The target is a GNAT family acetyltransferase from Lachnospiraceae.

Target sequence: MIDRHSLLALNFYKKSPFTGSDGNMRYRVEKIEFPIPDTEDEKEVKLQATIWPGPFAFAKTDEEKMTRQTADFSEEGLCALVDWLNEKQPEF

Starting nanobody, numbered sequentially along the chain: QVQLVESGGGLVQPGGSLRLSCVASGFTDRPYYMNWFRQAPGKEREFVAGVFWDDGDTYYADSVKGRFTVSRDDAKNTVYLQMNSLKPEDTGVYYCKRVSDDGDDELWGQGTQVTVSS

Predicted complex (target, then binder):
């Protein structure tokens, strides 16, 4: 079971992804940006969790094995992603 | 051979202070970031504090903000954790974690015991 306290502080994700594991489930949490419609340069910032079966790293795992979920870039969004990770972990 | 060695743990009364050190040796590159984690018996390892190596930017778990300070000394390949206003819930084994290159290459130290008890 992944605890919110096992992940890093929210402002870490402004600069870097975080990778972890729970059993056979590998996961990566990171900032992502989406273009805001009807603007040229403005972007919306969100969090994204990616999960895949171990044992290989993110860069060495086929895209087709990956599942993703997004959330707002906020403490609430991080907690929602932790809930999602725990919901998915038994499938691994 | 590379290694991380934590030191500075011990027994302290509530309200006391400790300073932990983590010395990195054998590495030929600089880390991307270094973290402190802790683990109490029967609990999961939890994040405490960290520092990005190139600019010294720091980040903290909410439970330690204002009480703990992480810092680094690039010349000595050392990261520090100054722990003030210690509480019994701070008790645990404190681990140093070094991460290089995009977050995919990590190493953990052996840990140092911190016990906060009256």
């Amino acid at each position: 079971m992944i605890d919110r306290h096992s992940l890093l502080a929210l402002n870490f994700y402004k600069k870097s992804p975080f990778t972890g594991s729970d059993g056979n489930m590998r996961y990566r949490v990171e900032k992502i940006e989406f273009p805001i419609p009807d603007t040229e340069d403005e972007k919306e910032v969100k969090l994204q969790a990616t999960i895949w079966p171990g044992p290989f790293a993110f860069a060495k795992t086929d895209e087709e094995k990956m599942t993703r979920q997004t959330a707002d870039f906020s403490e609430e969004g991080l907690c929602a992603l932790v809930d999602w990770l725990n919901e998915k972990q038994p499938e691994f | 051979q590379v290694q991380l060695v934590e030191s500075g743990g011990g027994l302290v009364q509530p309200g006391g202070s400790l300073r932990l050190s983590c010395v990195a040796s054998g590495f030929t590159d600089r880390p991307y970031y270094m973290n402190w984690f802790r683990q109490a018996p029967g609990k999961e390892r939890e994040f405490v504090a960290g520092v990005f190596w190139d600019d010294g930017d720091t980040y903290y778990a909410d439970s330690v903000k204002g009480r703990f300070t992480v810092s680094r000394d690039d010349a000595k390949n050392t990261v520090y954790l100054q722990m003030n206003s210690l509480k019994p819930e701070d008790t645990g084994v404190y681990y140093c974690k070094r991460v290089s290159d995009d977050g995919d290459d990590e190493l953990w130290g052996q840990g140092t015991q911190v016990t906060v008890s009256s």

All structures and outcomes here are computed predictions, and none is a laboratory measurement.

## Trial 1

The binder substitutions are Y to F at position 33 (CDR1) and D to S at position 55 (CDR2). Y33 rests against target F12, and D55 forms a salt bridge with target K15. Predicted binding is worse than for the starting design, which remains the parent. The variant has no reliable pose. Losing the charge pair may contribute, but neither substitution is isolated.

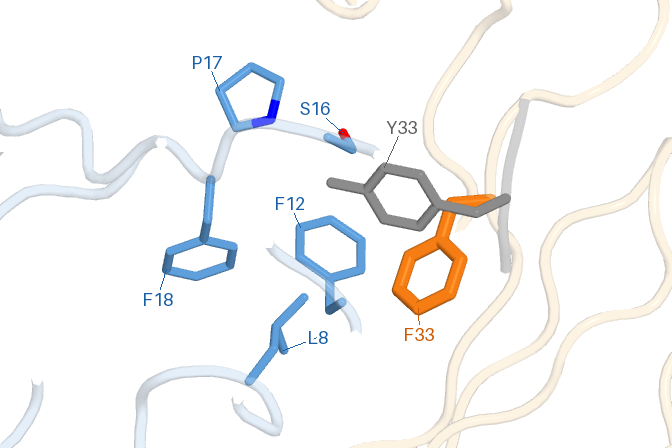
Y to F at position 33, overlaid on the parent's pose, with the old side chain gray, the new one orange, and target residues including F12 and F18 blue. These views use one predicted model apiece and draw its polar contacts as dashes; the text counts only contacts that most of the models share.

## Trial 2

This trial pairs N to Y at position 35 (CDR1) with Y to W at position 59 (CDR2). N35 grazes target L8, and Y59 lies against target F12. Modeling suggests that the pair loosens binding. The variant cannot be placed confidently. Both side chains grow, so crowding is possible.

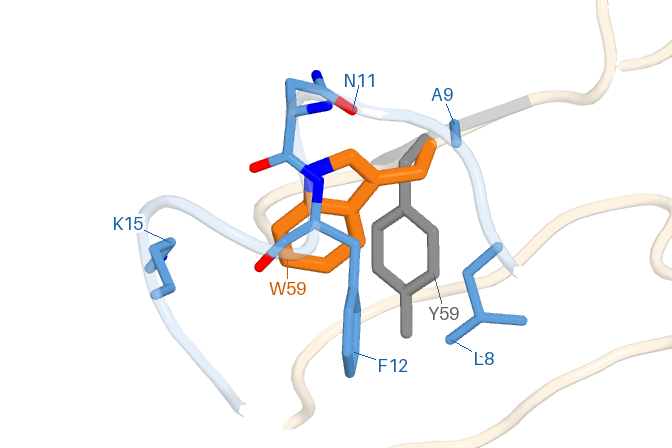
Y to W at position 59, overlaid on the parent's pose near target N11, F12 and K15.

## Trial 3

N to M at position 35 comes with D to K at position 55, replacing a light touch on target L8 and the bridge to target K15. The predicted result is weaker binding. No dependable pose emerges, though a lysine facing K15 would plausibly repel it.

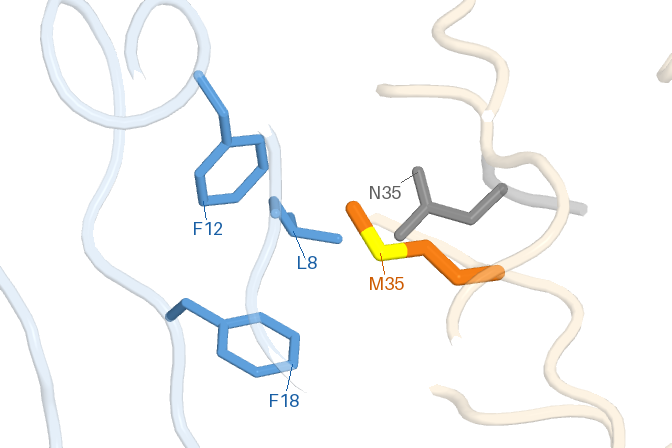
N to M at position 35, near target L8, F12 and F18.

## Trial 4

The substitutions are Y to M at position 33 and D to G at position 57 (CDR2). Y33 contacts target F12, while D57 also bridges to target K15. The computed call is unfavorable. The pose is uncertain, and losing either the ring or the charge could be responsible.

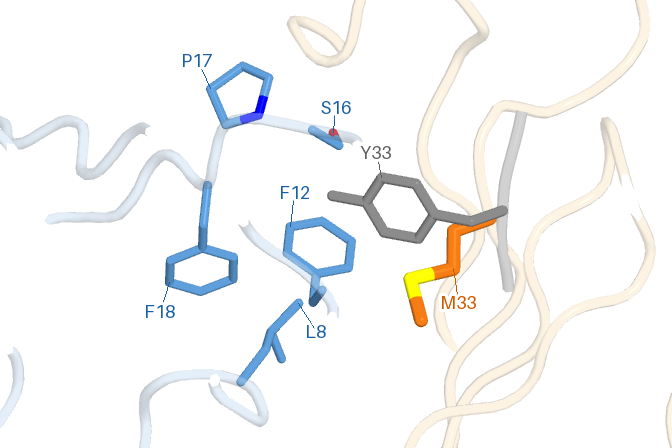
Y to M at position 33, overlaid on the parent's pose near target F12 and F18.

## Trial 5

This variant combines F to Y at position 52 (CDR2), D to G at position 55 and K to I at position 97 (CDR3). F52 covers target F12, K15 and S16, D55 pairs with target K15, and K97 brushes target F18. The set is predicted to reduce binding. Without a trustworthy pose, the cause stays open.

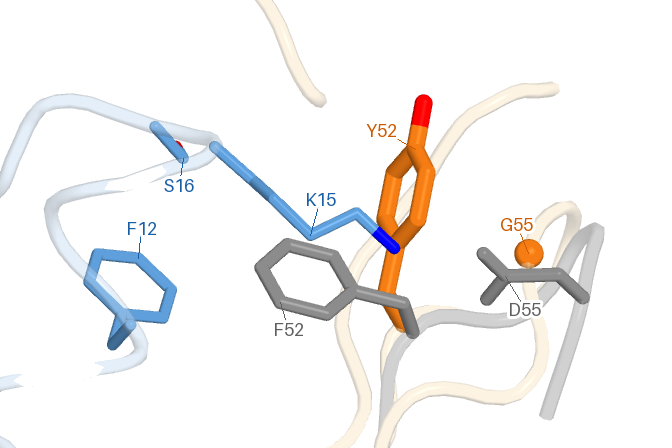
F to Y at position 52 and D to G at position 55, overlaid on the parent's pose near target F12, K15 and S16.

## Trial 6

Here the binder takes Y to R at position 32 (CDR1), Y to M at position 33 and Y to V at position 59. Y32 hydrogen-bonds to the target K15 backbone and touches target S16; the other tyrosines meet target F12. Computed affinity declines relative to the parent. Placement is unreliable, perhaps because so much aromatic surface goes at once.

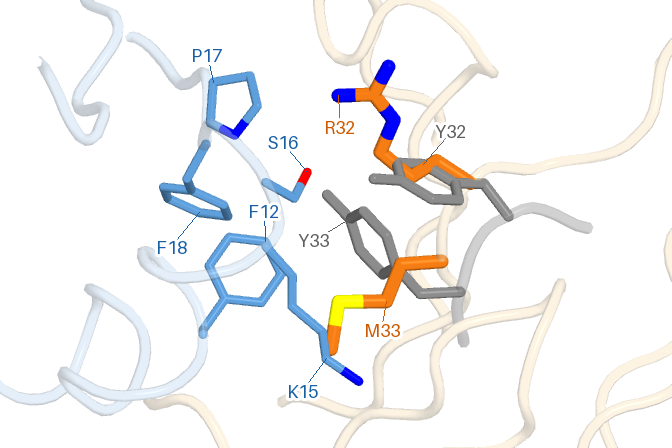
Y to M at position 33 and Y to R at position 32, near target F12, K15 and S16.

## Trial 7

Y to I at position 32 accompanies T to S at position 58 (CDR2). Y32 engages target K15 and S16, whereas T58 has no lasting contact. Predicted binding is about equivalent, and the parent is kept. Neither new residue holds onto the target, although binder Y59 gains target L8. The Y32 contacts appear dispensable here.

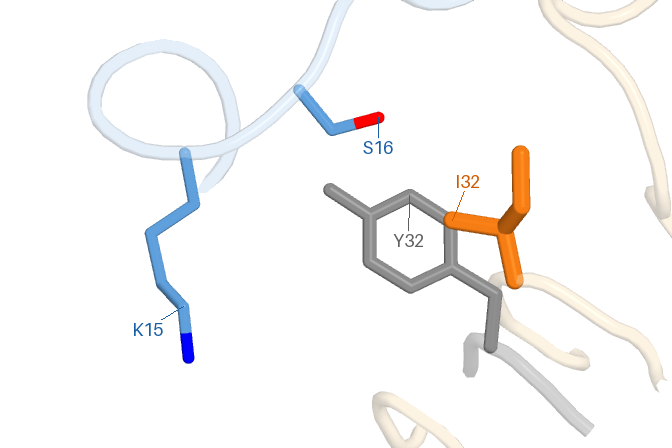
Y to I at position 32, near target K15 and S16.

## Trial 8

F to Y at position 52 now stands alone, adding a hydroxyl to the ring over target F12, K15 and S16. Modeling suggests looser binding. No convincing pose is found. The site may lack either room or a hydrogen-bond partner for the hydroxyl.

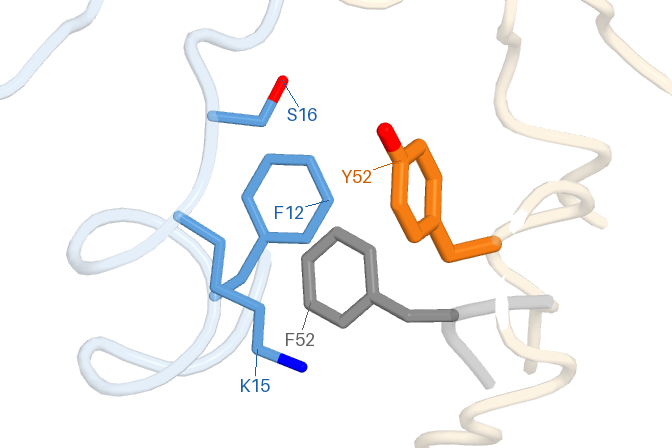
F to Y at position 52, near target F12, K15 and S16.

## Trial 9

D to R at position 104 reverses the charge of a CDR3 residue that only skims target T19. The expected result is weaker binding. The variant's pose is unresolved, and the faint original contact does not explain the loss.

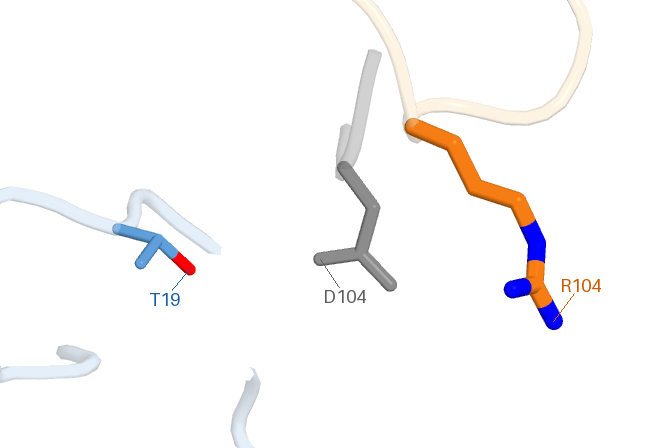
D to R at position 104, near target T19.

## Trial 10

The substitutions are D to S at position 29 (CDR1), K to Y at position 97 and G to F at position 103 (CDR3). D29 and G103 have no stable contacts, and K97 brushes target F18. The computed call is favorable, and this variant becomes the parent.

The pose shifts. Y97 lies against target T19 and hydrogen-bonds to it, including its backbone. F103 meets target P17 and makes a backbone-to-backbone hydrogen bond with target A59. Binder Y33 gains target F18 and a bond to the T19 backbone, while binder Y32 moves its bond from target K15 to S16. The new rings probably help anchor CDR3, though no substitution is isolated.

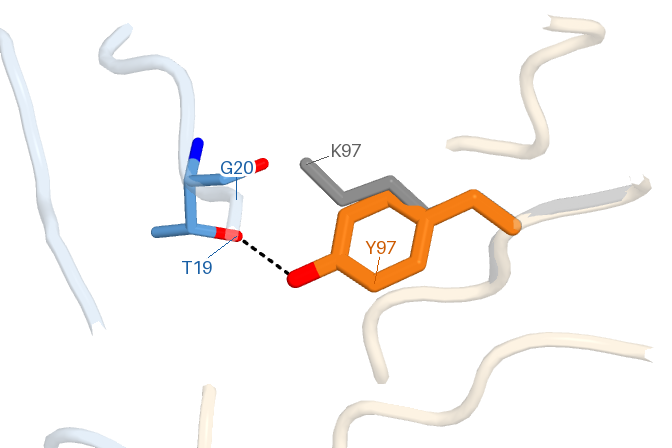
K to Y at position 97 near target T19 and G20, with the old binder overlaid on the new pose.

## Trial 11

Y to F at position 33 removes the hydroxyl from a residue that touches target F12 and F18 and bonds to the T19 backbone. It is predicted to reduce binding. F33 contacts target L8 and F12 without that bond, and binder Y97 and F103 lose their packing against target T19 and bond to target A59, respectively. In this parent, the hydroxyl seems to steady the pose.

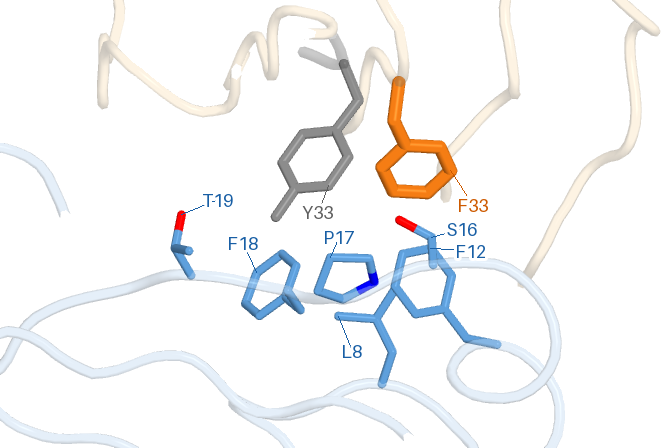
Y to F at position 33, near target L8, F12, F18 and T19.

## Trial 12

N to L at position 35 replaces a polar residue that now just reaches target F18. Computed affinity improves greatly, giving a new parent. L35 nestles against target L8 and F18. Binder F37, D57 and Y59 gain packing with target L8, K15 and N11, respectively, while binder Y32 releases target S16 and binder Y33 releases target F18. Leucine is close to asparagine in size and likely suits this greasy patch because it buries no polar amide.

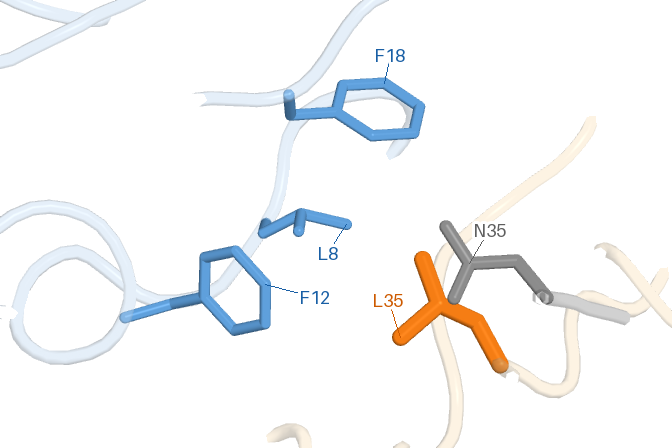
N to L at position 35, near target L8, F12 and F18.

## Trial 13

Y to K at position 32 joins Y to F at position 33. Y32 now only grazes target K15 and S16; Y33 touches target F12 and bonds to the target P17 backbone. Predicted binding is better, and both substitutions carry forward.

K32 hydrogen-bonds to the target K15 backbone, and F33 stays on target F12. Binder F103 trades target P17 for K60, while binder D105 and E106 gain target A57 and G20. The contrast with trial 11 could reflect help from K32, or a hydroxyl that matters less once L35 is present.

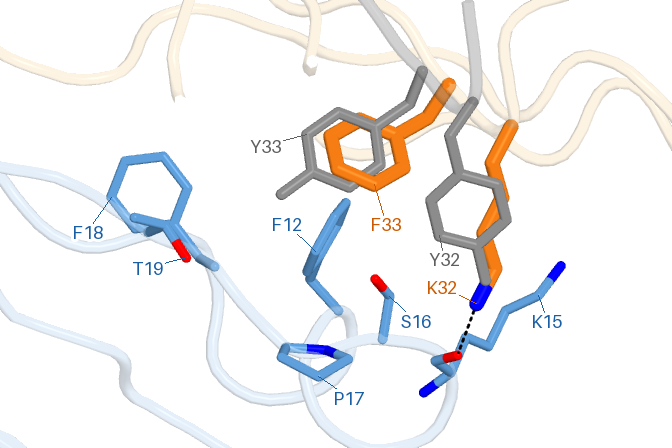
Y to F at position 33 and Y to K at position 32, near target F12, K15 and P17.

## Trial 14

Y to R at position 59 replaces a ring lying across target N11, F12 and K15. Modeling suggests much looser binding. The variant has no reliable placement. Arginine probably sacrifices flat packing while bringing positive charge near target K15.

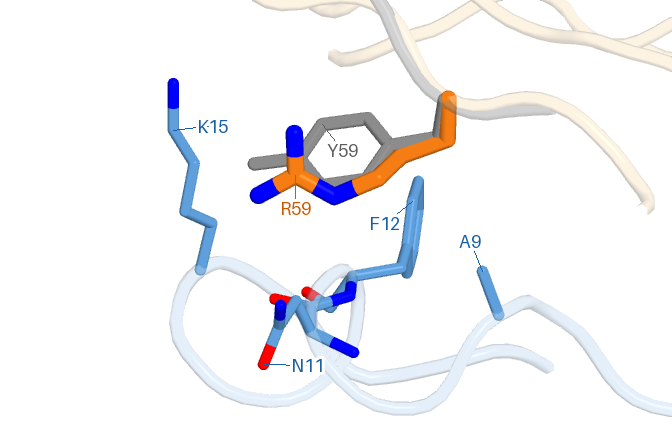
Y to R at position 59, overlaid on the parent's pose near target N11, F12 and K15.

## Trial 15

F to L at position 33 changes a ring that rests on target F12. The predicted result is far weaker binding. L33 merely brushes target S16, and binder E44, F103 and D105 lose target I2, K60 and A57, respectively. Hydrophobicity alone seems insufficient without the reach and flat face of a ring.

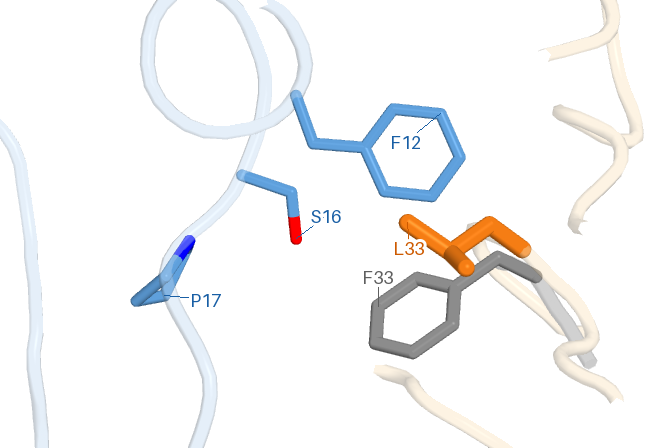
F to L at position 33, near target F12, S16 and P17.

## Trial 16

This trial combines D to Q at position 55, D to E at position 104 and D to L at position 105 (CDR3). D55 bridges to target K15, D104 skims target T19, and D105 contacts target A57. The computed call is strongly unfavorable.

E104 gains a salt bridge with target K60, but Q55 hardly reaches target K15 and L105 has no steady partner. Binder L35 and F37 also lose target F12 and L8, respectively. The new bridge apparently cannot offset these losses.

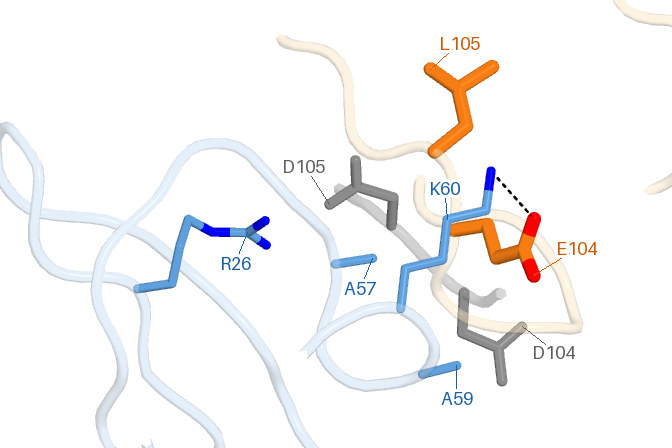
D to E at position 104 and D to L at position 105, near target R26, A57, A59 and K60.

## Trial 17

Y to W at position 97 enlarges a residue that leans on target F18 and bonds to the target T19 backbone. It is predicted to reduce binding. W97 keeps the packing but loses the bond. Some contacts form elsewhere, while binder L35 loses target F12 and binder E44 loses target M1 and I2. Tryptophan likely cannot put a polar group where tyrosine holds its hydroxyl.

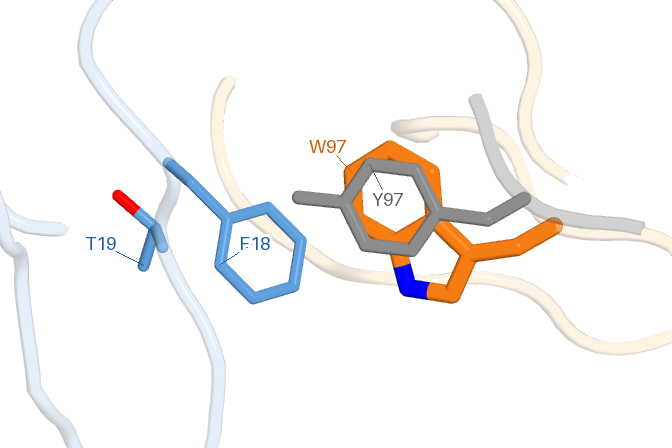
Y to W at position 97, near target F18 and T19.

## Trial 18

E to T at position 106 alters a CDR3 residue that lies over target G20 and hydrogen-bonds to target S21. Computed affinity declines sharply. No credible pose remains. The shorter, uncharged threonine may be unable to engage this strand.

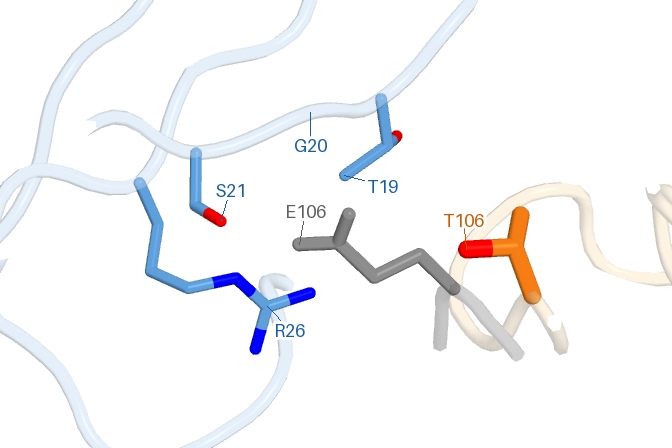
E to T at position 106, near target G20, S21 and R26.

## Trial 19

The substitutions are L to G at position 35, F to L at position 52 and D to N at position 105. L35 touches target L8, F12 and F18; F52 covers target F12, K15 and S16; D105 meets target A57. Predicted binding is worse, so the parent stays.

G35 makes no lasting contact, L52 keeps only target F12 and K15, and N105 scarcely reaches target A57. Uncovering the hydrophobic patch is a plausible cause, but the effects cannot be separated.

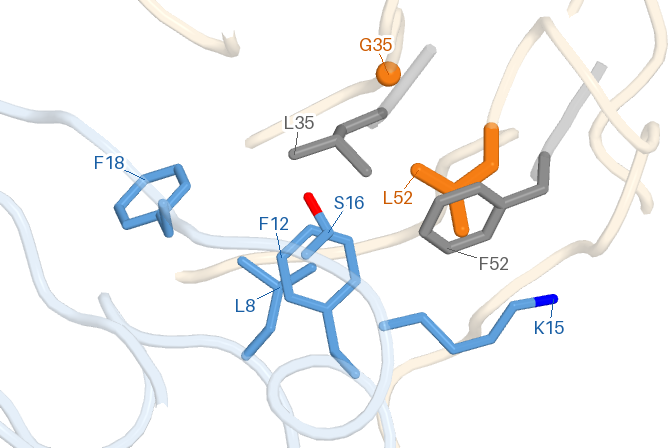
F to L at position 52 and L to G at position 35, near target L8, F12, K15 and F18.

## The final design

The best design is the trial 13 variant, carrying S29, K32, F33, L35, Y97 and F103. Its predicted binding is far better than the starting design's, and its interface is modeled with confidence.

Final sequence: QVQLVESGGGLVQPGGSLRLSCVASGFTSRPKFMLWFRQAPGKEREFVAGVFWDDGDTYYADSVKGRFTVSRDDAKNTVYLQMNSLKPEDTGVYYCYRVSDDFDDELWGQGTQVTVSS

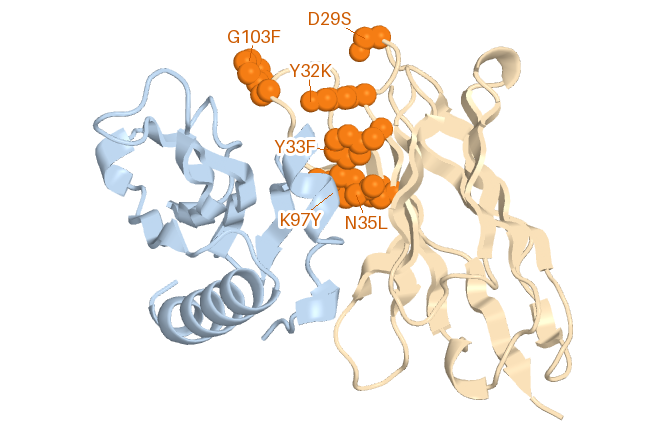
The final complex, with the target pale blue, the binder pale orange and side chains that differ from the start as orange spheres.

## What this target wants

The predictions favor hydrophobic cover for target L8, F12 and F18: leucine at binder position 35, the clearest single gain, with aromatic rings at 33, 52 and 59. They also favor keeping binder D55 and D57 beside target K15, although these were changed only in combination. Along the target strand from F18 to S21, they favor residues that both pack and hydrogen-bond, namely binder Y97 and E106.

Binder K32 bonds to the target K15 backbone, and binder F103 and D105 meet the target loop around A57 to K60, but their individual worth is unresolved. Framework F37 and E44 to F47 also contact the target, mainly near its N terminus, and remain untested.

The predictions argue against non-aromatic residues at binder position 33, tyrosine at 52, arginine at 59 or 104, tryptophan at 97 and threonine at 106. The choice between tyrosine and phenylalanine at 33 is best reassessed whenever its neighbors change.